A phenylalanine sits in a loop of our target, close to a second phenylalanine and the edge of a strand. That is our site on UPF0178 protein SE_0451, from Staphylococcus epidermidis.

Here is the target: MKTNVIIDGDACPVVNSVIELTKGTGIFVTILRSFSHFSQQIQPEHVKIVYVDDGPDAVDYKIVELASNNDIVITQDYGLASLLIDKVHTVMHHKGNIYHSNNIQSLLDQRYLNAQIRRRGGRHKGPPPFTTEDRLKFEHAFRKIINQI

And here is our starting minibinder, 94 residues long: DLVIDDEDAPPNEISMSRDGQRYRLVYDADRGSAYLVQGPPNQPPPPSSRLSREQRRELRRLLRRKVRRARRRGKSLAAVFRRAIRRVARFRRR

A model of the two together, with the target as the first chain:
């Protein structure tokens, strides 16, 4: 089986990085989107887009269905990542961090703490903007992973 | 505009093309759902039921009619595909 890179594609800032870094490598890319992000833009031959109907977690469920043990999944959703860690080769955040069973719990705990701050009327800062440094970090980590396959 | 391909498509899919782009509407009977693929096939696909010849014919007629109607009314292709996916999801209830 050829490796497939599966991207949780709604609001992912590294889609173009993945497309460019996989071009000519024999690795295919599958981008998951809801229909609110439908686009008729032509994609390279190694890229496909899967559109699912709108609904809570519809993209997440489809990613879990499509993913296999040789695949790399890119998502910012820690809940989805926790479902995939034992099913796929690698799960990555778009900032270049790799999810592991030992670090996923601390990430989920931070999400829980942030939700508690909001319930008490406190302010949790939104995510910082995605920077050039963030992109370079992702690209460096991603290159290492695809070169090992 | 939207060209619906020959019946040689895999039995769980309807293949279509428009403006150089290929689209496949894929039925997954085990989950009672459908989804749209632009580009090469997904691998490996989940287990799927076959669409009957009658269901394929119904979907082709629906797609042709809705695309023509959407073009006249300026509605998007995304709305047409979403309507088709929702129709396929109801097939298991028949």
């Amino acid at each position: 089986m050829k490796t497939n890179v599966i991207i949780d594609g709604d609001a992912c800032p590294v889609v173009n990085s993945v497309i460019e870094l996989t071009k000519g490598t024999g690795i295919f890319v599958t981008i998951l989107r809801s229909f609110s992000h439908f686009s008729q833009q032509i994609q390279p031959e190694h890229v496909k887009i899967v559109y699912v109907d709108d609904g809570p977690d519809a993209v997440d469920y489809k990613i879990v269905e499509l993913a296999s043990n040789n695949d790399i999944v890119i998502t910012q959703d820690y809940g989805l990542a926790s479902l995939l860690i034992d099913k796929v080769h690698t799960v990555m955040h778009h900032k270049g961090n790799i999810y592991h069973s030992n670090n996923i719990q601390s990430l989920l705990d931070q999400r829980y703490l942030n939700a508690q701050i909001r319930r008490r009327g406190g302010r949790h800062k939104g995510p910082p903007p995605f920077t050039t440094e963030d992109r370079l970090k992702f690209e460096h980590a991603f290159r290492k992973i695809i070169n090992q396959i | 505009d939207l060209v619906i391909d020959d019946e040689d498509a895999p039995p769980n899919e309807i293949s279509m093309s428009r403006d150089g782009q290929r689209y496949r509407l894929v039925y997954d009977a085990d989950r009672g759902s459908a989804y749209l693929v632009q580009g090469p096939p997904n691998q490996p696909p989940p287990p799927s039921s076959r669409l009957s010849r009658e269901q394929r014919r119904e979907l082709r007629r629906l797609l042709r009619r809705k695309v023509r109607r959407a073009r006249r009314r300026g509605k998007s292709l995304a709305a047409v595909f979403r309507r088709a996916i929702r129709r396929v999801a109801r097939f298991r209830r028949r």

The structures and binding effects, however believable, are all computed rather than measured.

At the start, binder residues L36 and Q38, in strand 3, make backbone hydrogen bonds with target Y51 and I49. The binder's helix 2 covers the two target phenylalanines, F35 and F38, while its R82 and R86 form salt bridges with target D54 and D53. Each mutant is built on, and compared with, the best design so far, which we'll call the template.

## Mutant 1

The predicted effect of P10->A + S33->T + N42->L on binding is neutral. In a binder loop, L42 still rests against target K48 but gives up asparagine's hydrogen bond. Neither A10 nor T33 keeps hold of the target. Our template stays.

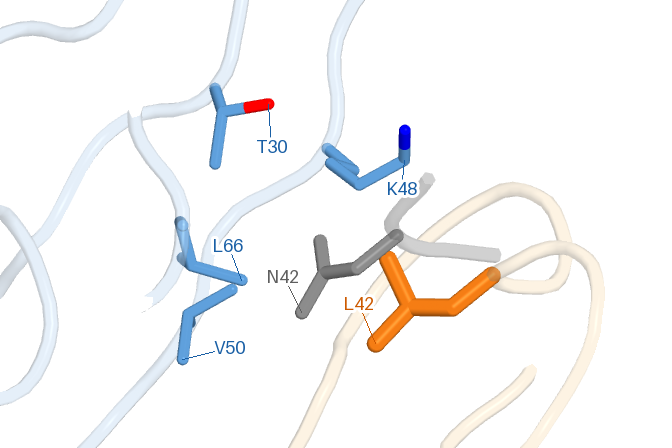
N42->L near target T30, K48, V50 and L66, with the old side chain gray, the new one orange and the target blue. Here and below, any dashes link polar atoms that lie close in one sampled model; some don't hold up in repeat predictions, and the text doesn't count them.

## Mutant 2

V3->I + Q38->M + F81->L appears inconsequential for predicted binding. Methionine trades a hydrogen bond to the backbone of target Q41 for packing against F38, Q40 and Y51, perhaps an even exchange. Binder L81 still reaches both phenylalanines, and I3 is off the interface.

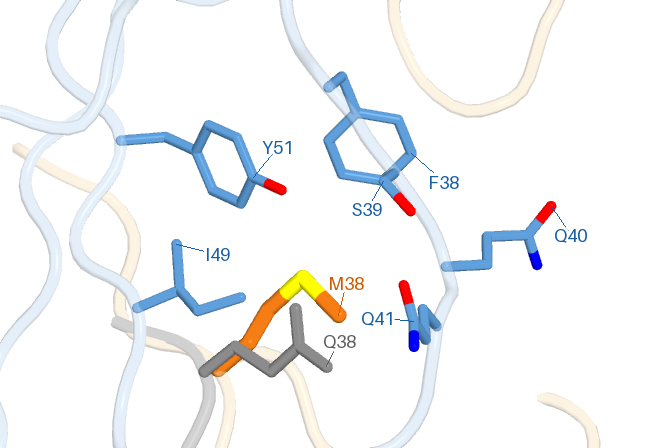
Q38->M among target F38, Q40, Q41, I49 and Y51.

## Mutant 3

With R31->V + P44->F + P46->Y, predicted affinity stays about where it was. All three are loop swaps. F44 gains contact with target T30, K48 and L66, V31 loses the salt bridge to target E65, and Y46 finds no partner. Gain and loss may cancel.

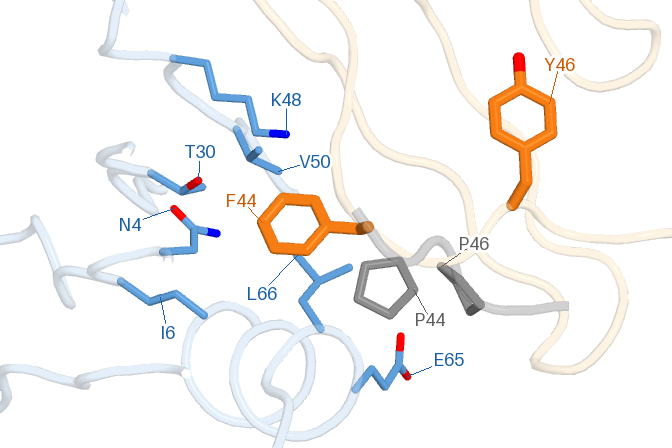
P44->F + P46->Y near target T30, K48, E65 and L66.

## Mutant 4

R18->H + N42->L + V88->M is likely an improvement, and becomes our template. H18, in strand 1, only grazes target Q40, as arginine did. L42 leans on target K48, and M88, in helix 2, has no lasting target contact. Elsewhere, binder L36 picks up target F38, and R82 bridges to D53. Since L42 also appeared in a neutral mutant, the other swaps may help indirectly, but none is isolated.

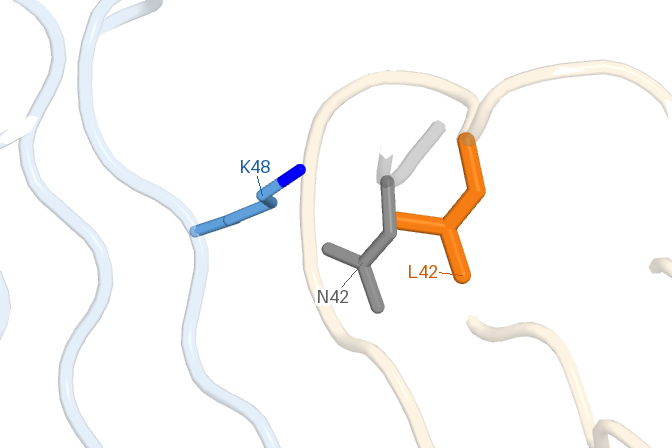
N42->L beside target K48, with the old binder laid onto the new pose.

## Mutant 5

If we made L42->D + F81->L + M88->V, binding would probably be compromised. D42 adds a salt bridge to target K48, and L81 keeps both phenylalanines, yet binder L36 slips off target F38. Losing M88 might alter how helix 2 sits, though the contacts don't establish that.

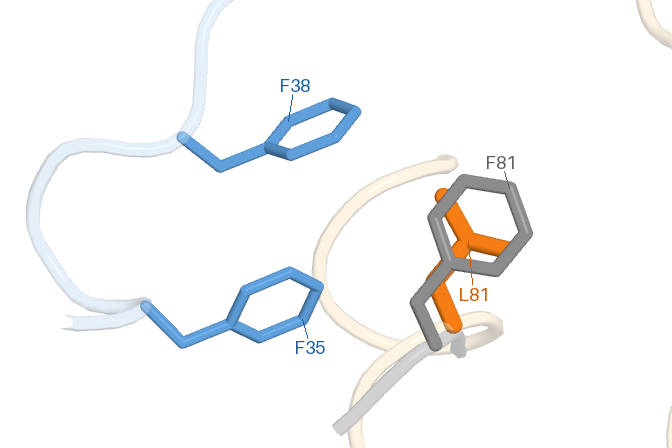
F81->L against target F35 and F38.

## Mutant 6

The L36->W + L77->Y + R82->D mutant looks, as modelled, like a far worse binder than the template. W36 keeps the strand pairing but loses target F38, while Y77 adds contact with target Q40. D82 gives up the salt bridges to target D53 and D54. Putting an acid near those acids is a plausible culprit, as is tryptophan's bulk.

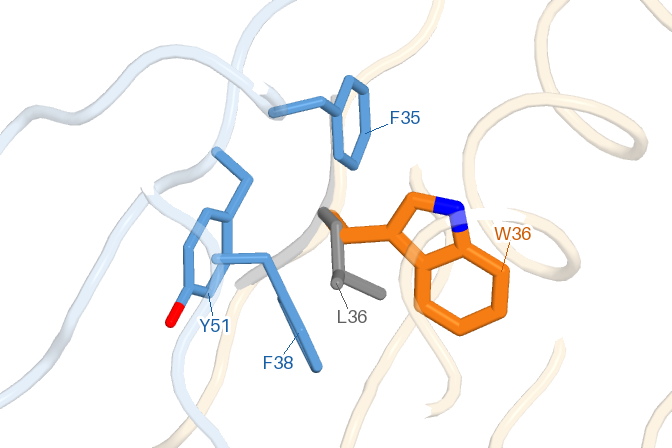
L36->W beside target F35, F38 and Y51.

## Mutant 7

The computed effect of Y23->Q + R31->Y + L36->N is severely detrimental. No reliable complex emerges, so we can only reason from what is removed: Y23 against target F38, R31's salt bridge with target E65, and L36 among the target's aromatic rings. Polar amides probably suit that greasy patch poorly.

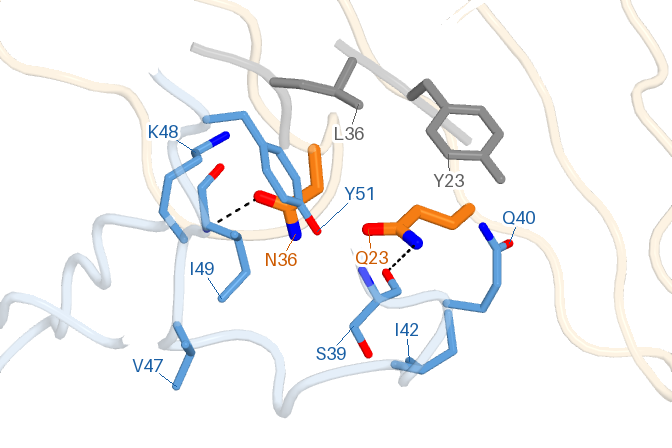
L36->N + Y23->Q near target Q40, I49 and Y51, with the old binder laid onto the new pose.

## Mutant 8

D30->A + I85->L appears to matter little for predicted binding. Binder loop position 30 has no steady partner before or after. In helix 2, leucine takes over isoleucine's contact with target F35, one hydrophobic side chain standing in for another of the same size.

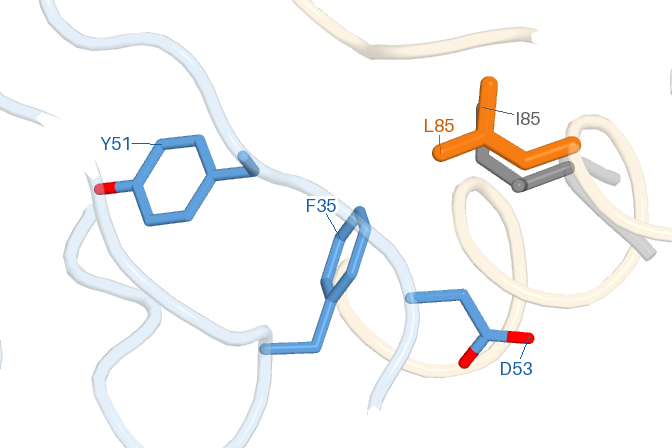
I85->L near target F35, Y51 and D53.

## Mutant 9

With Q38->V + P40->K, expected affinity holds roughly level. V38 keeps the backbone bond to target I49 and now lies against Y51, though it loses the bond to Q41. In the binder loop, K40 exchanges packing on target K48 for a salt bridge with E45. We still have mutant 4 as our template.

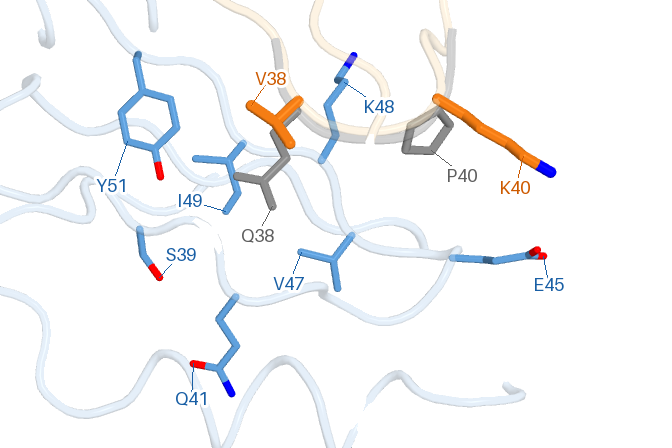
Q38->V + P40->K near target E45, K48, I49 and Y51.

## Mutant 10

L36->I + S76->V + R86->N is likely a major setback. V76 gains packing on target F38 and Q40, but binder I36, A78 and F81 all lose that ring. N86, shorter than arginine and uncharged, lets go of target D53. Either loss could be responsible.

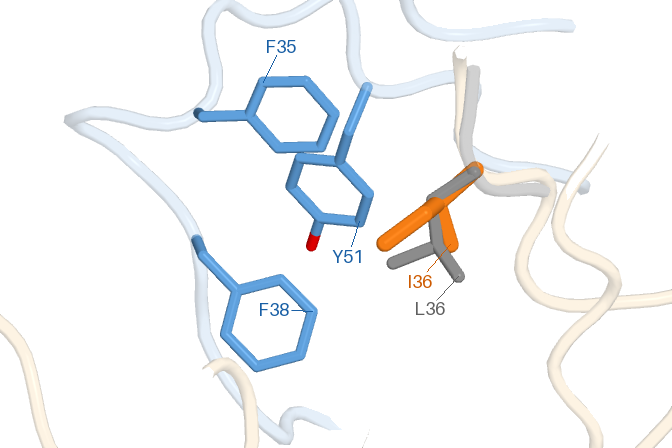
L36->I beside target F35, F38 and Y51.

## Mutant 11

If we made L36->V + P40->M + A78->F, binding would probably suffer badly. The shorter V36 keeps its backbone bond but stops packing against target F38 and Y51. M40 stays on target K48. F78 reaches both phenylalanines, yet binder R82 loses F35 and its bridge to D53, so the added ring may displace helix 2.

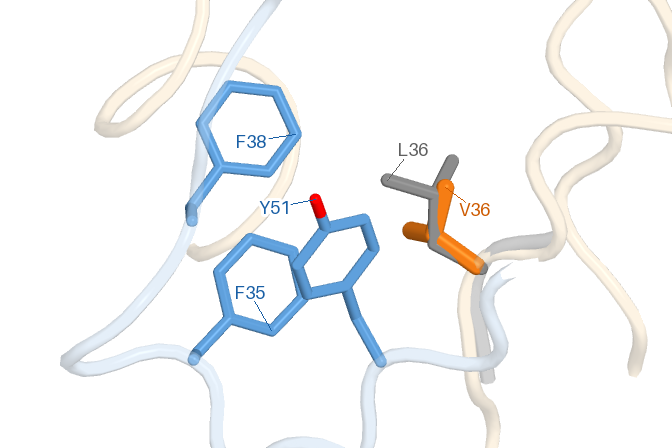
L36->V beside target F35, F38 and Y51.

## Mutant 12

The G39->I + P40->K + R86->H mutant looks far worse than the template in prediction, with no dependable placement on the target. K40 was tolerated in mutant 9, so suspicion falls on the others. Glycine may allow a loop shape that isoleucine resists, and mostly uncharged histidine is a poor replacement in the salt bridge to target D53.

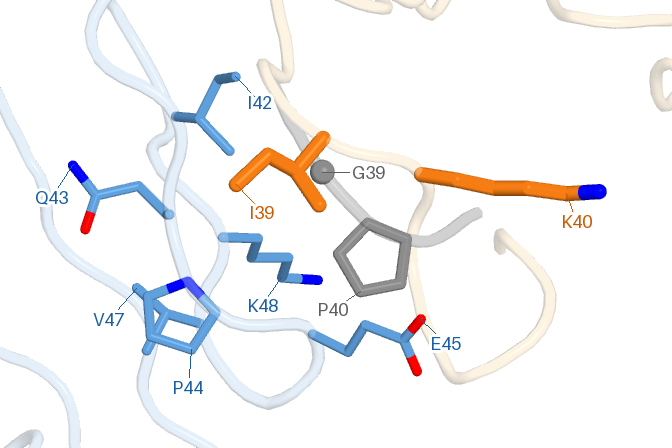
G39->I + P40->K near target E45, V47 and K48.

## Mutant 13

The predicted effect of S17->T + Q38->M + F81->L is slightly favorable, and we carry all three forward. M38 drops the bond to target Q41 and lies against F38 and Y51, rings that suit its flexible, nonpolar chain. L81 keeps both phenylalanines, T17 stays off the interface, and binder Y23 gains a hydrogen bond to target Q40. M38 and L81 also appeared in neutral mutant 2, so context seems to matter.

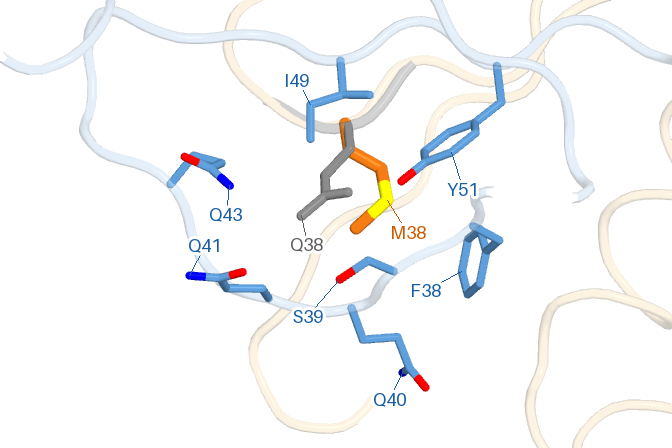
Q38->M among target F38, Q40, I49 and Y51.

## Mutant 14

P40->I + R82->Y appears highly detrimental to predicted binding. I40 touches target K48 just as proline did. Y82 keeps target F35 and hydrogen-bonds to D53, but both salt bridges disappear. Together with mutant 6, this suggests that the positive charge matters here.

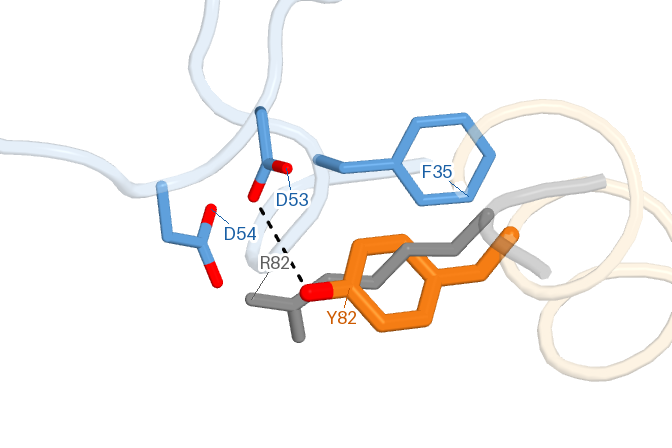
R82->Y facing target F35, D53 and D54.

## Mutant 15

With P10->A + L25->I + S33->T, computed affinity falls. None of these positions, in a loop and strands 2 and 3, steadily touches the target before or after. Binder Y23 loses its bond to target Q40, but other contacts appear, leaving no clear explanation.

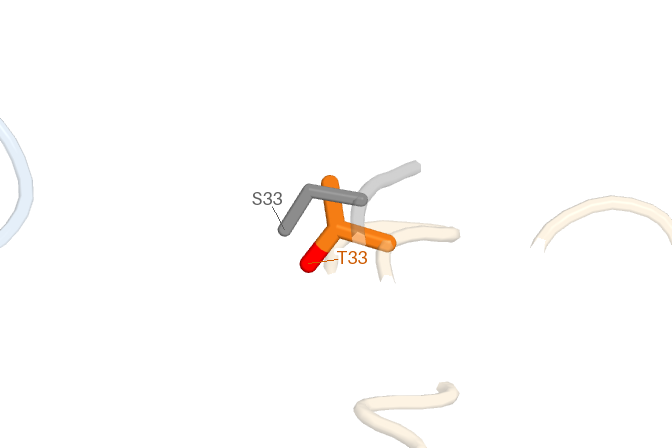
S33->T, with no target residue close enough to draw.

## Mutant 16

R31->Y + M38->D + L42->D is likely a setback. Y31 still meets target E65 but cannot form a salt bridge. D38 keeps its backbone bond while losing target F38 and Y51, and a charge probably sits poorly beside those rings. D42's new bridge to target K48 apparently fails to compensate.

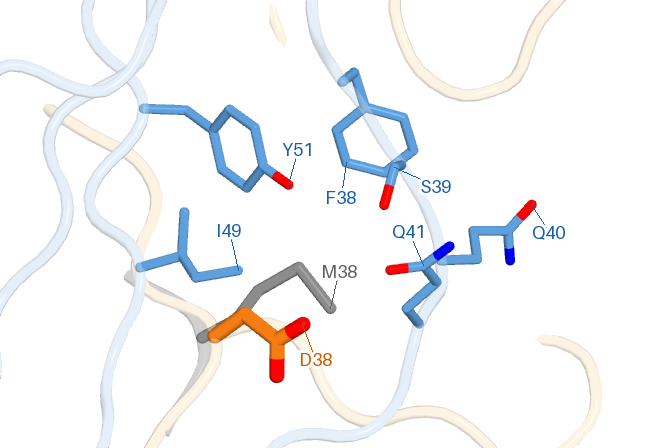
M38->D near target F38, I49 and Y51.

## Mutant 17

If we made D1->G + M16->F + I85->L, binding would probably weaken. The first two are off the interface, and L85 keeps target F35, as in neutral mutant 8. Binder R86 loses its packing against target D53, but the contacts explain little.

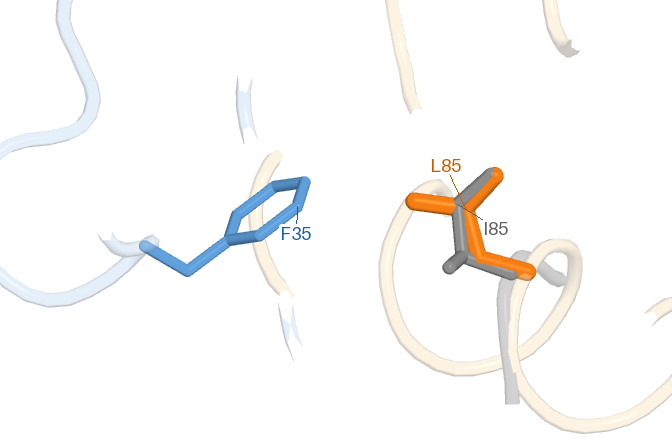
I85->L against target F35.

## Mutant 18

The V3->T + M38->Q + L42->D mutant looks, as modelled, neither better nor worse than the template. Q38 hydrogen-bonds to target Y51 and the backbone of S39, perhaps making up for lost contact with F38. D42 trades packing on target K48 for a salt bridge, and T3 has no partner.

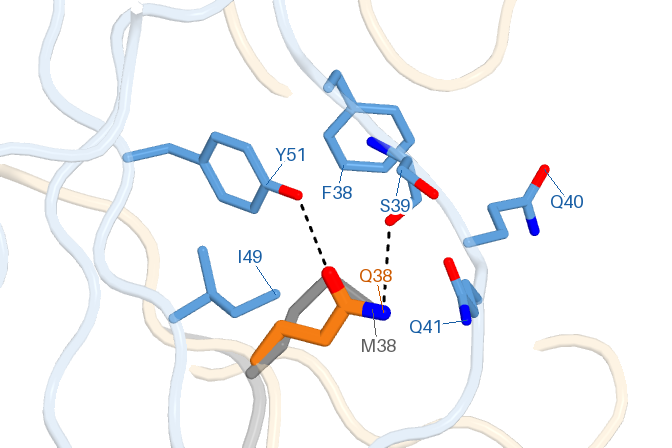
M38->Q among target F38, S39, I49 and Y51.

## Mutant 19

The predicted effect of S33->T + K66->E is slightly favorable, and we keep both swaps. T33 just brushes target K62, and E66, in helix 1, makes no lasting target contact. Binder L77 gains target F38 as L36 loses it. T33 has also appeared in a neutral mutant and a worse one, so an indirect effect of E66 is possible but unproven.

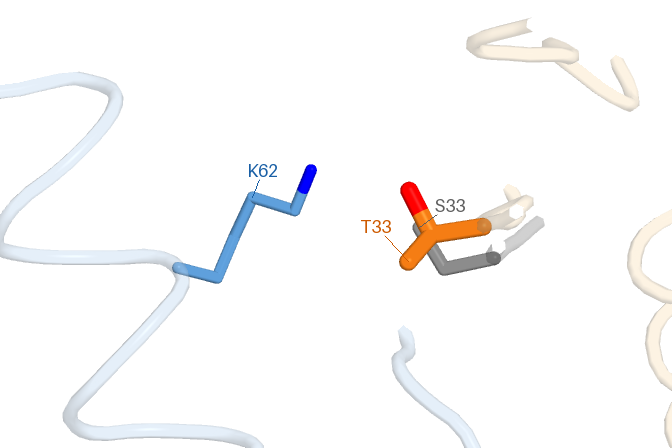
S33->T beside target K62.

## The design and its target

Our best design is mutant 19, predicted to bind far better than the start. It carries S17->T + R18->H + S33->T + Q38->M + N42->L + K66->E + F81->L + V88->M, gathered from mutants 4, 13 and 19.

Here is its sequence: DLVIDDEDAPPNEISMTHDGQRYRLVYDADRGTAYLVMGPPLQPPPPSSRLSREQRRELRRLLRREVRRARRRGKSLAAVLRRAIRRMARFRRR

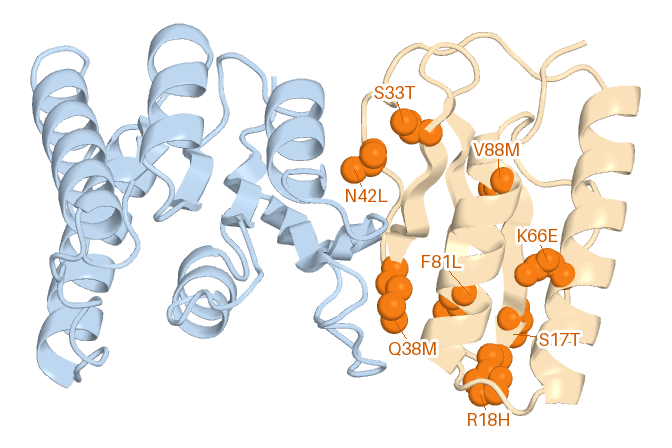
The final complex, with the target pale blue, the binder pale orange and side chains that differ from the start as orange spheres.

So what does this target want? The predictions favor a binder strand paired with target I49 and Y51, with leucine at binder position 36 against target F35 and Y51. Every mutant replacing that leucine fares far worse, although each carries other swaps too. They also favor arginines at binder positions 82 and 86, facing the acidic loop around target D53, and a largely hydrophobic cover for the two phenylalanines, supplied by binder Y23, L77, A78, L81 and I85.

There seems to be more freedom elsewhere on the binder. Position 38 accepts methionine, glutamine or valine, position 81 leucine or phenylalanine, and position 42 shows no clear preference. What the predictions advise against is aspartate at 38, extra bulk at 39 or 78 and, above all, replacing L36 or taking the positive charge away from 82 or 86.